Biochemist: The target is the surface presentation of antigens protein SpaS domain protein from Enterobacteriaceae, and the binder is a small helical minibinder.

Target sequence: MHIEILSEQTKSDIRNSKLVVMNPTHIAIGIYFNPEIAPAPFISLIETNQCALAVRKYANEVGIPTVRDVKLARKLYKTHTKYSFVDFEHLDEVLRLIVWLEQVENTH

Starting binder sequence: MSERERERERERARERLIAAAEWLILYAEKKGYELDDETENKIVDLLQPFLKLFVGKPVEIDREEILEIVKEVRRRIREKQKQ

Backbone model:
């Protein structure tokens, strides 16, 4: 799968993401989080099918973590649009994932 | 670390927590939630386990203090809305 199908904007959005949540062959959801700006995570990208696979490949190449969570990826896809904050009802799920990711990156 | 430096860091942590509480209260209102005791507790439960994310370093602020902050921020928002 070639990353060439990704726009320059999408590549930039991936590079700025804290992580990408994957339903492996179907959905990629980018999560931006900067608590200095807002205490809520922000949807940086939503891609499906071939574009989702390209997102995964590009994220891996540039060092952005990808996390397989089929249920969360589906949930966010159904309830959110690109460039919106994670809604109030899903904040704890996404924040817990971010904490987990930081713990994995900081421990062996 | 000096006593004065510890106090300044705690004050900064409190300021970050106040800002986060304000944002979350206003966000909940925007999404149509009533700002009742249930919503207050939900905001406290979002803030307390994730303090390190919001403050940027490990900090110990107990739940009761966080709730007091949330209640005070809610009160200030209500006063501004009355004009």
């Amino acid at each position: 799968m070639h990353i060439e199908i990704l726009s320059e904007q999408t590549k930039s959005d991936i590079r700025n993401s804290k992580l990408v949540v994957m339903n492996p062959t179907h959905i990629a959801i980018g999560i931006y989080f900067n608590p200095e700006i807002a205490p809520a995570p922000f949807i940086s990208l939503i891609e499906t099918n071939q574009c989702a696979l390209a997102v995964r490949k590009y994220a891996n190449e540039v060092g952005i973590p990808t996390v397989r969570d089929v249920k969360l990826a589906r949930k966010l896809y159904k309830t959110h649009t690109k460039y919106s904050f994670v809604d109030f009802e899903h904040l704890d799920e996404v924040l817990r994932l971010i904490v987990w990711l930081e713990q994995v990156e900081n421990t062996h | 670390m000096s006593e004065r430096e510890r106090e300044r860091e705690r004050e900064r942590a409190r300021e970050r927590l106040i800002a986060a509480a304000e944002w979350l209260i206003l966000y909940a209102e925007k999404k149509g939630y009533e700002l009742d005791d249930e919503t207050e507790n939900k905001i406290v439960d979002l803030l307390q386990p994730f303090l390190k994310l919001f403050v940027g370093k490990p900090v110990e602020i107990d739940r009761e203090e966080i709730l007091e902050i949330v209640k005070e921020v809610r009160r200030r928002i209500r006063e501004k809305q009355k004009q």

Every structure and every effect on binding here is computed, read from a structure prediction model's own assessment of the interface, and none is measured. The starting design is the first incumbent. Take the W23F mutant, on the binder's helix 1: one aromatic side chain replaces a larger one. How does it fare?

Structural biologist: It is predicted to be very harmful, so the incumbent keeps Trp23. In the incumbent, Trp23 packs against the target's Ala38, Pro39, Ala40 and Phe85. Phe23 still reaches Pro39, Ala40 and Phe85 but loses Ala38, and the binder's Leu24 nearby lets go of Pro39. The likely reason is size: phenylalanine has less surface to cover this loop.

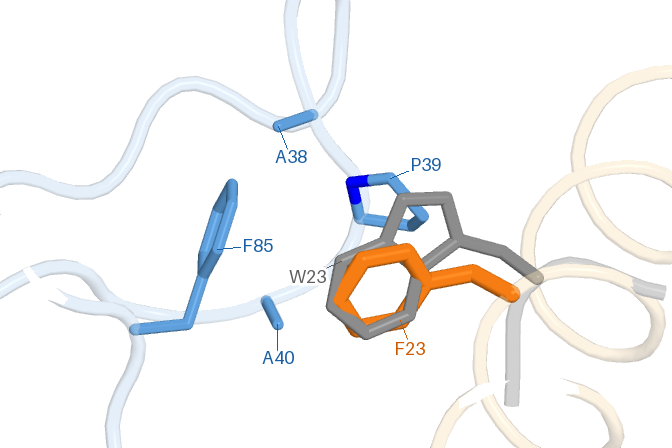
W23F in close-up, with the old side chain in gray, the new one in orange and the target's Ala38, Pro39, Ala40 and Phe85 in blue. Dashes in these pictures mark polar contacts in a single prediction; only those that persist from model to model count as bonds in the text.

Biochemist: Next is L53F, near the end of the binder's helix 2. The side chain stays nonpolar but becomes bulkier and aromatic. What happens?

Structural biologist: This swap, too, is predicted to be very harmful, and it is dropped. Leu53 sits among the target's Phe33, Leu95, Ile98 and Val99, an entirely nonpolar set of neighbors. The model cannot settle on a position for Phe53. Perhaps the ring is simply too big for the space leucine fills.

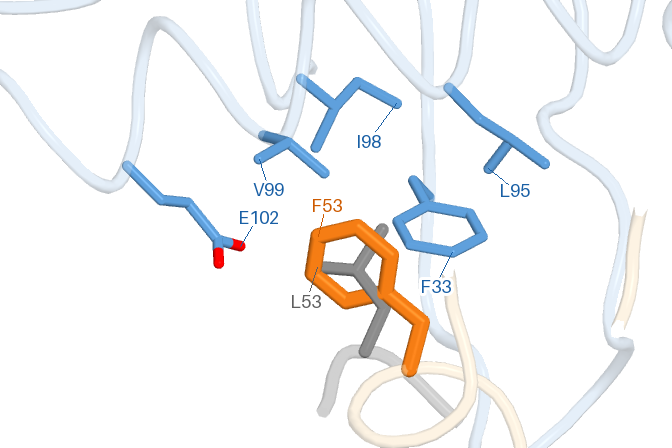
L53F in close-up, with the target's Phe33, Leu95, Ile98, Val99 and Glu102.

Biochemist: At the same position, L53H brings in a ring that is smaller than phenylalanine's but polar. Does that change the picture?

Structural biologist: No, the mutant is predicted to be very harmful, and Leu53 stays. The contacts to Phe33, Leu95, Ile98 and Val99 are again replaced by a side chain with no dependable placement. Histidine's polarity is a plausible cause, since these target residues offer it only greasy surface.

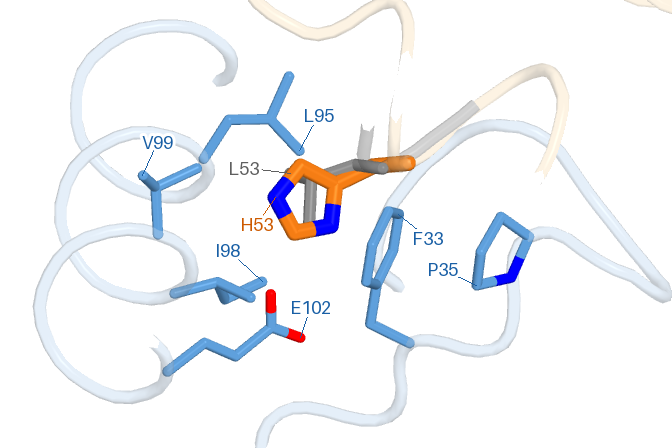
L53H in close-up, with the target's Phe33, Pro35, Leu95, Ile98, Val99 and Glu102.

Biochemist: Back on helix 1, Y27D trades a large aromatic side chain for a short, negatively charged one. What is the effect?

Structural biologist: It is predicted to be very harmful, and the incumbent is unchanged. Tyr27 packs on the target's Phe85, Asp87 and Phe88, and its side chain hydrogen-bonds to the backbone of Phe85 and Val86. Asp27 touches only Asp87 and bonds to the backbone of Phe88 instead. Around it, Ala20 and Leu24 lose Pro39 and Trp23 loses Ala38, while Phe54 picks up Leu95. The loss of tyrosine's broad aromatic surface probably matters most.

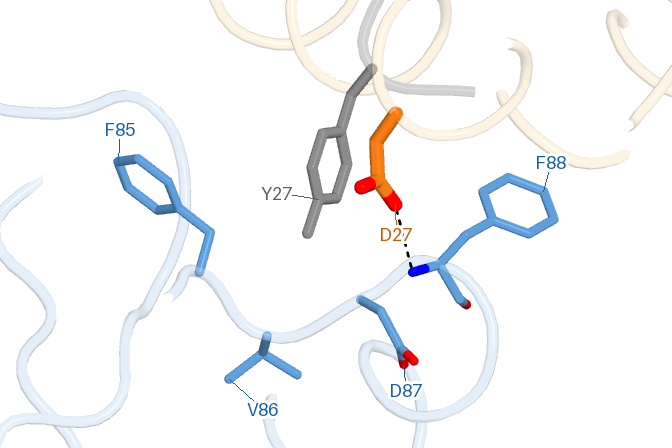
Y27D in close-up, with the target's Phe85, Val86, Asp87 and Phe88.

Biochemist: L24Y, also on helix 1, puts a larger side chain with a hydroxyl group where a leucine was. How does that go?

Structural biologist: Predicted to be very harmful, so Leu24 remains. The leucine makes one modest contact, with the target's Pro39, and the model finds no reliable placement for the tyrosine. The added bulk or the hydroxyl may be hard to accommodate, though this mutant cannot say which.

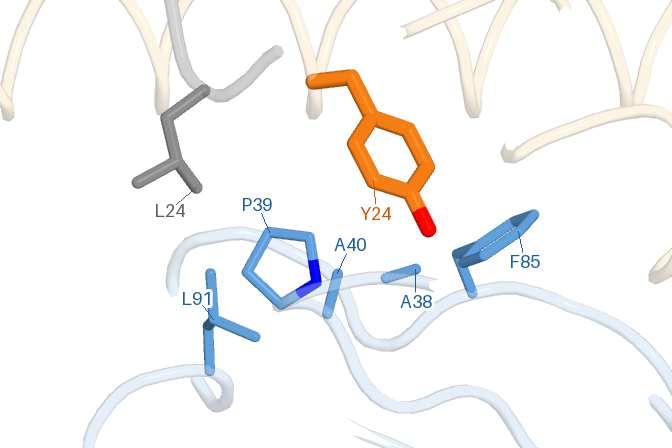
L24Y in close-up, with the target's Pro39 and Leu91 among the residues drawn, alongside Ala38, Ala40 and Phe85.

Biochemist: W23M returns to the tryptophan position with a flexible, nonpolar, non-aromatic side chain. Is that tolerated?

Structural biologist: It is predicted to be very harmful, and Trp23 holds its place. All four of its target contacts, Ala38, Pro39, Ala40 and Phe85, lack a settled replacement, because Met23 has no well-defined position in the model. As with phenylalanine, a side chain smaller than tryptophan seems to cover the site less well.

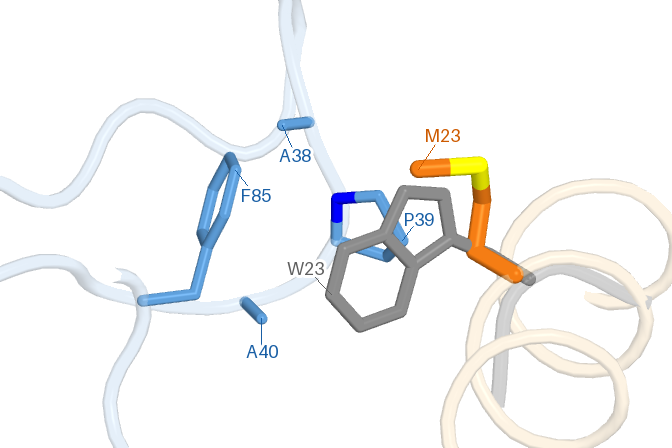
W23M in close-up, with the target's Ala38, Pro39, Ala40 and Phe85.

Biochemist: P49L is in the middle of helix 2. A proline becomes a leucine, which is longer and more flexible. What does it do?

Structural biologist: This swap is predicted to be very helpful, and the mutant becomes the new incumbent. Pro49 has no lasting contact with the target, whereas Leu49 packs on Leu95 and Arg96. Elsewhere, Tyr27 gains Leu91, Thr39 gains Phe88, and Lys42 gains a hydrogen bond to the backbone of Phe88. There are costs: Tyr33 loses its hydrogen bond to Glu89, and Phe50 moves off Leu95 and Arg96. The simplest inference is that a nonpolar side chain now reaches target surface that proline left uncovered.

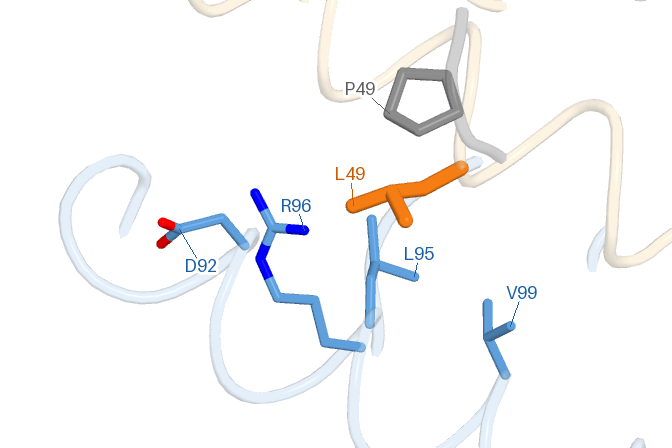
P49L in close-up, with the target's Asp92, Leu95, Arg96 and Val99.

Biochemist: With Leu49 in place, W23F can be asked again. Does the new background alter the answer?

Structural biologist: The swap is still predicted to be harmful, though less severely than before, and the incumbent keeps Trp23. This time Phe23 holds on to Pro39 and Ala40 but loses both Ala38 and Phe85. The smaller ring again appears to cover too little of the target. Why the penalty is milder, the contacts don't show.

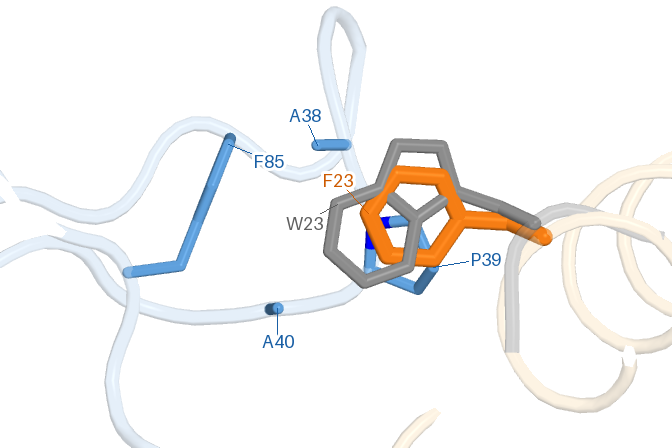
W23F in close-up on the Leu49 background, with the target's Ala38, Pro39, Ala40 and Phe85.

Biochemist: Beside Leu49 on helix 2 is Phe50. F50I keeps the position nonpolar but swaps a flat ring for a compact, branched side chain. What is the result?

Structural biologist: It is predicted to be helpful, and the swap is carried forward, so the incumbent now has both Leu49 and Ile50. In the Leu49 background, Phe50 packs on the target's Phe33, Pro35 and Pro39. Ile50 keeps Pro39, gives up the other two and gains Leu95. A more compact side chain may fit better here, even though it touches fewer residues.

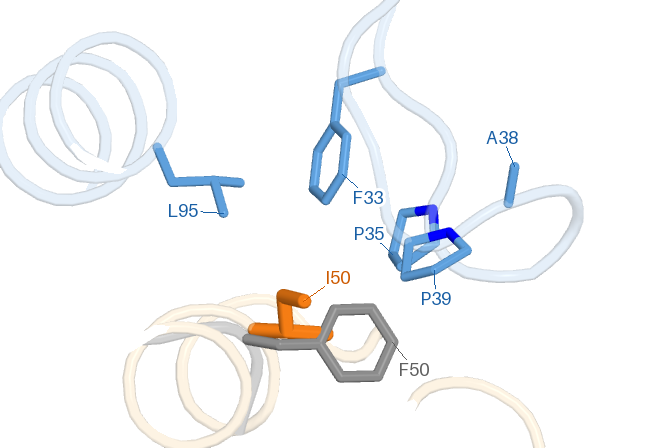
F50I in close-up, with the target's Phe33, Pro35, Ala38, Pro39 and Leu95.

Biochemist: A20S, on helix 1, adds just a hydroxyl group to a very small side chain. Does it register?

Structural biologist: Hardly: the mutant is predicted to be harmless, with no real gain, so Ala20 stays. Both alanine and serine pack on the target's Pro39. The two are close in size, which probably explains why so little changes.

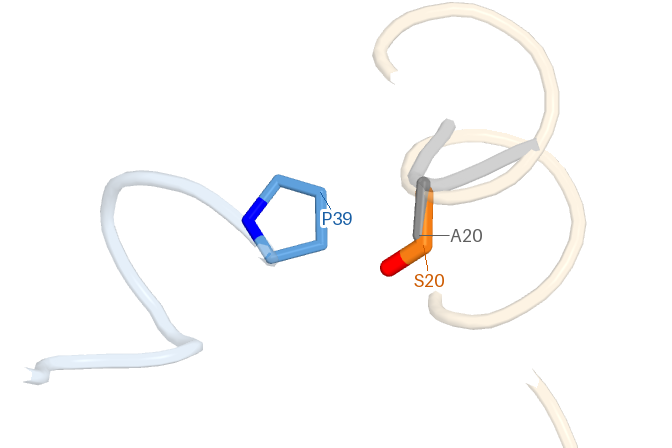
A20S in close-up, with the target's Pro39.

Biochemist: Y27Q revisits the tyrosine on helix 1. Glutamine is polar and can still hydrogen-bond, but it has no ring. Is that enough?

Structural biologist: It is predicted to be harmful, and the incumbent keeps Tyr27. There the tyrosine packs on Phe85, Phe88 and Leu91 and bonds to the backbone of Val86, while Gln27 makes no lasting contact at all. Trp23 picks up Leu91 and Tyr33 regains Glu89, but Ala20 and Leu24 lose Pro39 and Trp23 loses Ala38. The missing aromatic surface is again the likely problem.

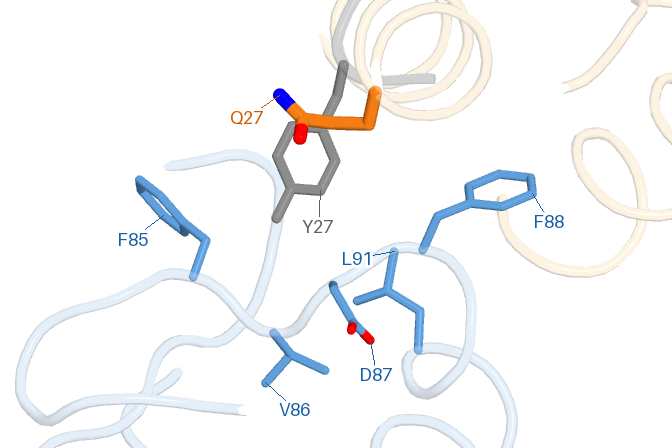
Y27Q in close-up, with the target's Phe85, Val86, Asp87, Phe88 and Leu91.

Biochemist: L46N, on helix 2, replaces a nonpolar side chain with a polar one of similar size. What follows?

Structural biologist: The swap is predicted to be harmless, and without an improvement it is not adopted. Leu46 packs on the target's Phe88, Leu91 and Asp92. Asn46 packs on Leu95 instead and hydrogen-bonds to the backbone of Asp92. Nearby, Leu49 gains Asp92 and Lys52 gains Val99, while Tyr27 loses Leu91. The new polar bond may make up for the lost nonpolar packing.

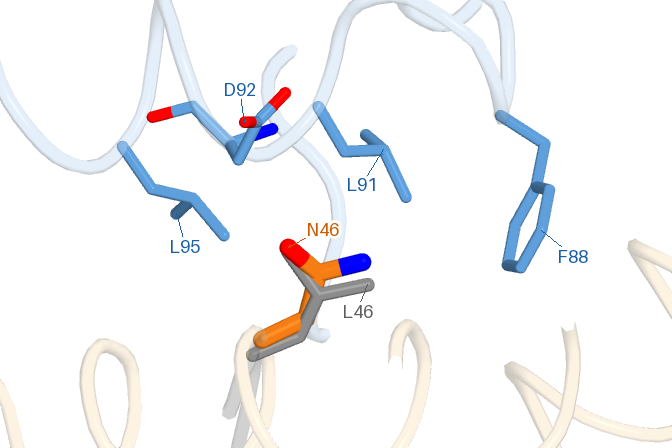
L46N in close-up, with the target's Phe88, Leu91, Asp92 and Leu95.

Biochemist: L53E tests Leu53 once more, now with a negatively charged side chain. How does the updated incumbent take it?

Structural biologist: Badly: the mutant is predicted to be very harmful, and Leu53 stays. The leucine packs on Phe33, Ile98, Val99 and Glu102, and of these Glu53 keeps only Val99. A charge is poorly suited to mostly nonpolar surroundings, and the target's own Glu102 is negative too.

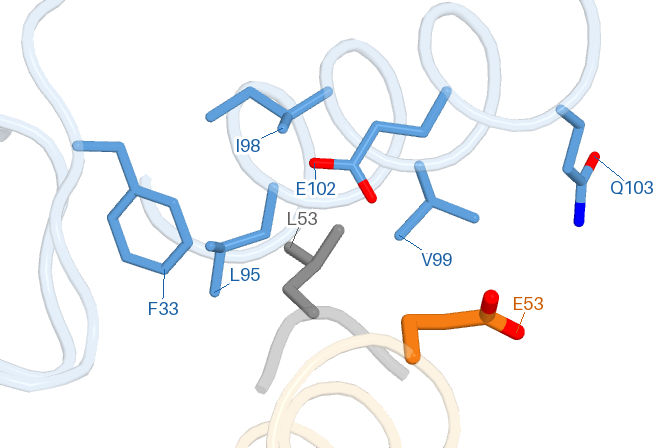
L53E in close-up, with the target's Phe33, Leu95, Ile98, Val99, Glu102 and Gln103.

Biochemist: K71R moves to helix 3 and exchanges one positively charged side chain for another. Does the interface notice?

Structural biologist: It is predicted to be harmless, and the incumbent is unchanged. Neither Lys71 nor Arg71 has a lasting contact with the target, so a swap that also preserves charge would be expected to matter little.

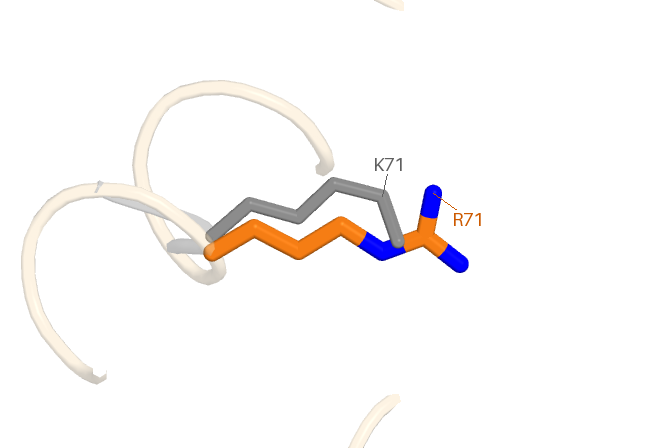
K71R in close-up, with no target residue near enough to be drawn.

Biochemist: Y33K, in the loop between helices 1 and 2, gives up an aromatic ring for a long, positively charged chain. What comes of it?

Structural biologist: Here the swap is predicted to be harmless, so Tyr33 is retained. Both side chains pack on the target's Phe88, and Lys33 adds a salt bridge with Glu89. Against that, the binder's Lys31 loses its salt bridge with Asp87, while Tyr27 gains a contact there. One charge pair gained and one lost may roughly cancel.

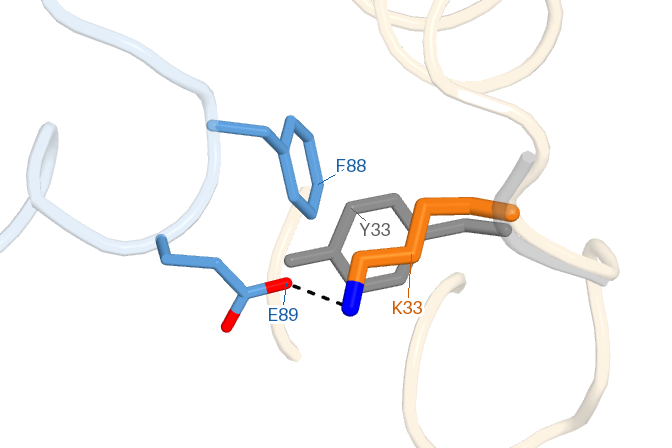
Y33K in close-up, with the target's Phe88 and Glu89.

Biochemist: L49F enlarges the leucine that came in earlier on helix 2. Is a bigger nonpolar side chain an advantage?

Structural biologist: No, it is predicted to be very harmful, and Leu49 stays. Oddly, Phe49 keeps Leu95 and Arg96 and even adds Val99, so the contacts do not explain the result. Excess bulk is a possibility, but only a guess.

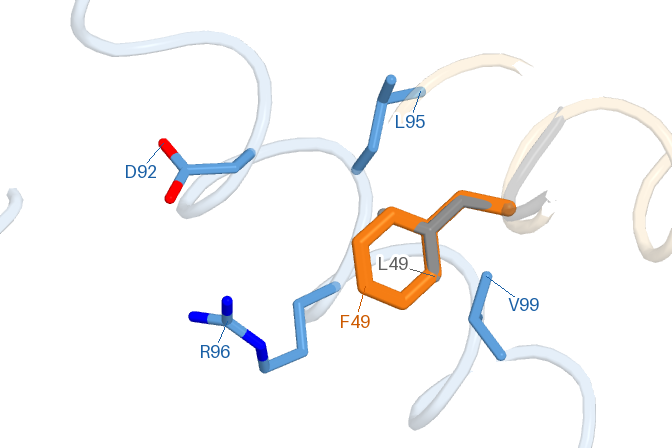
L49F in close-up, with the target's Asp92, Leu95, Arg96 and Val99.

Biochemist: L24F brings a ring to position 24 on helix 1, like the earlier tyrosine but without the hydroxyl. Does it behave the same way?

Structural biologist: It does not: this mutant is predicted to be harmless, though it offers no gain and Leu24 is kept. Phe24 holds Pro39 and adds Leu91. Leu49 gains Asp92 and Lys52 gains Val99, while Leu46 loses Phe88. An entirely nonpolar ring may suit the spot better than tyrosine, but the tyrosine was judged in the starting design, so the comparison isn't clean.

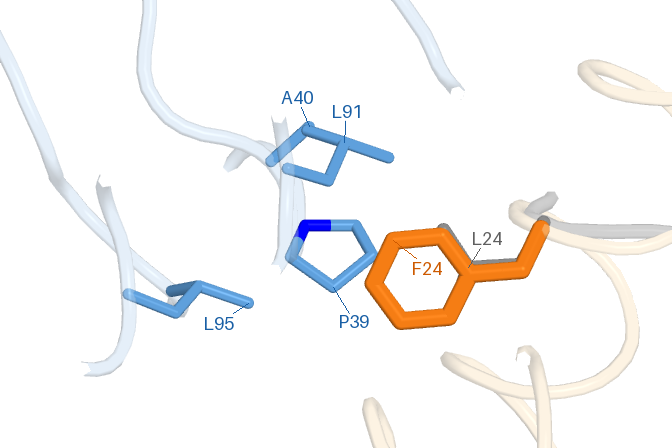
L24F in close-up, with the target's Pro39, Ala40, Leu91 and Leu95.

Biochemist: Y27L keeps position 27 nonpolar but removes both the ring and the hydroxyl. Can leucine stand in?

Structural biologist: It is predicted to be very harmful, so Tyr27 stays. Leu27 keeps Phe88 but loses Phe85, Leu91 and the bond to the backbone of Val86. Trp23 also loses Ala38, Leu24 loses Pro39 and Lys31 loses its salt bridge with Asp87, while Tyr33 gains Glu89. Losing the ring's reach fits this result as it did the others. Why leucine fares worse than glutamine is not clear from the contacts.

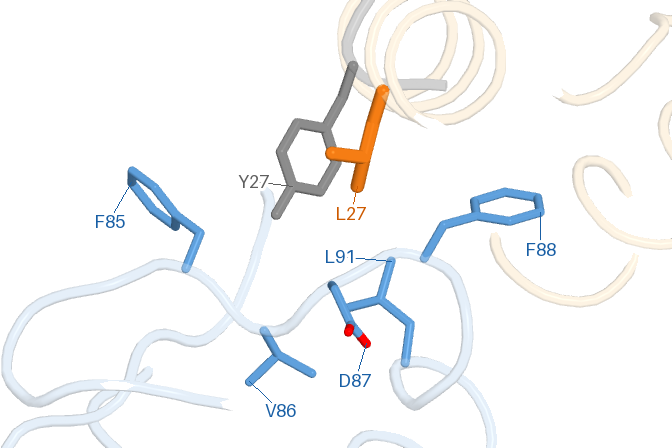
Y27L in close-up, with the target's Phe85, Val86, Asp87, Phe88 and Leu91.

Biochemist: F54V, in the loop after helix 2, shrinks an aromatic side chain to a small branched one. What does that cost?

Structural biologist: Next to nothing, as it is predicted to be harmless, and Phe54 is kept. Both side chains pack on the target's Pro35, and that shared contact may be all the position contributes.

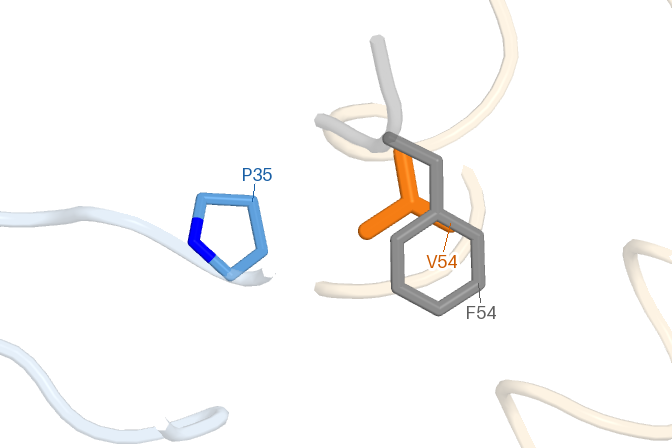
F54V in close-up, with the target's Pro35.

Biochemist: So which design stands at the end?

Structural biologist: The best is the starting design with P49L/F50I, predicted to be a very large improvement on the start.

Final binder sequence: MSERERERERERARERLIAAAEWLILYAEKKGYELDDETENKIVDLLQLILKLFVGKPVEIDREEILEIVKEVRRRIREKQKQ

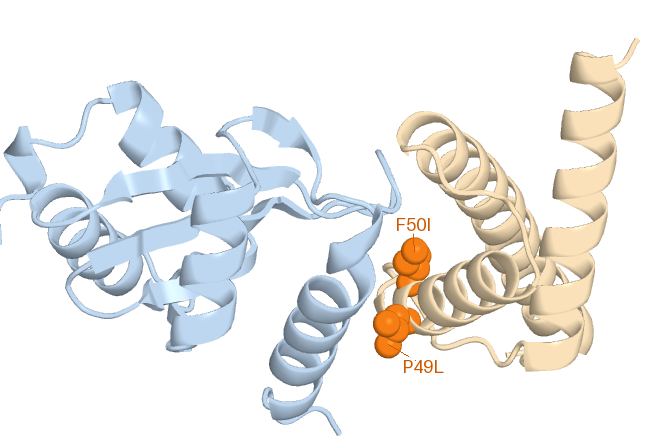
The whole final complex, target in pale blue and binder in pale orange, with the side chains that differ from the start, Leu49 and Ile50, as orange spheres.

Biochemist: What does this target want from a binder, then?

Structural biologist: The predictions favor a nonpolar face with a few well-placed polar bonds. On helix 1, position 23 favors tryptophan over the target's Ala38 to Ala40 loop and Phe85; phenylalanine and methionine both fall short. Position 27 favors tyrosine, which combines a ring against Phe85, Phe88 and Leu91 with a hydrogen bond to the backbone of Val86. Aspartate, glutamine and leucine all lose most of that.

On helix 2, position 53 favors leucine beside Phe33, Ile98 and Val99, and bulky, polar or charged replacements are best avoided. Position 49 favors leucine against Leu95 and Arg96, over both proline and phenylalanine. Position 50 favors isoleucine over phenylalanine, at least once Leu49 is present.

Biochemist: And where is there freedom?

Structural biologist: Serine at 20, asparagine at 46, lysine at 33 and valine at 54 are all predicted to be tolerated, as is arginine at 71, away from the interface. Position 24 accepts phenylalanine, but tyrosine is a risk. In the final model, Arg16 pairs with the target's Glu36, Lys31 with Asp87, and Lys42 bonds to the backbone of Phe88 and Glu89. Those three are sensible to keep, but none was varied, so their worth remains untested even in prediction.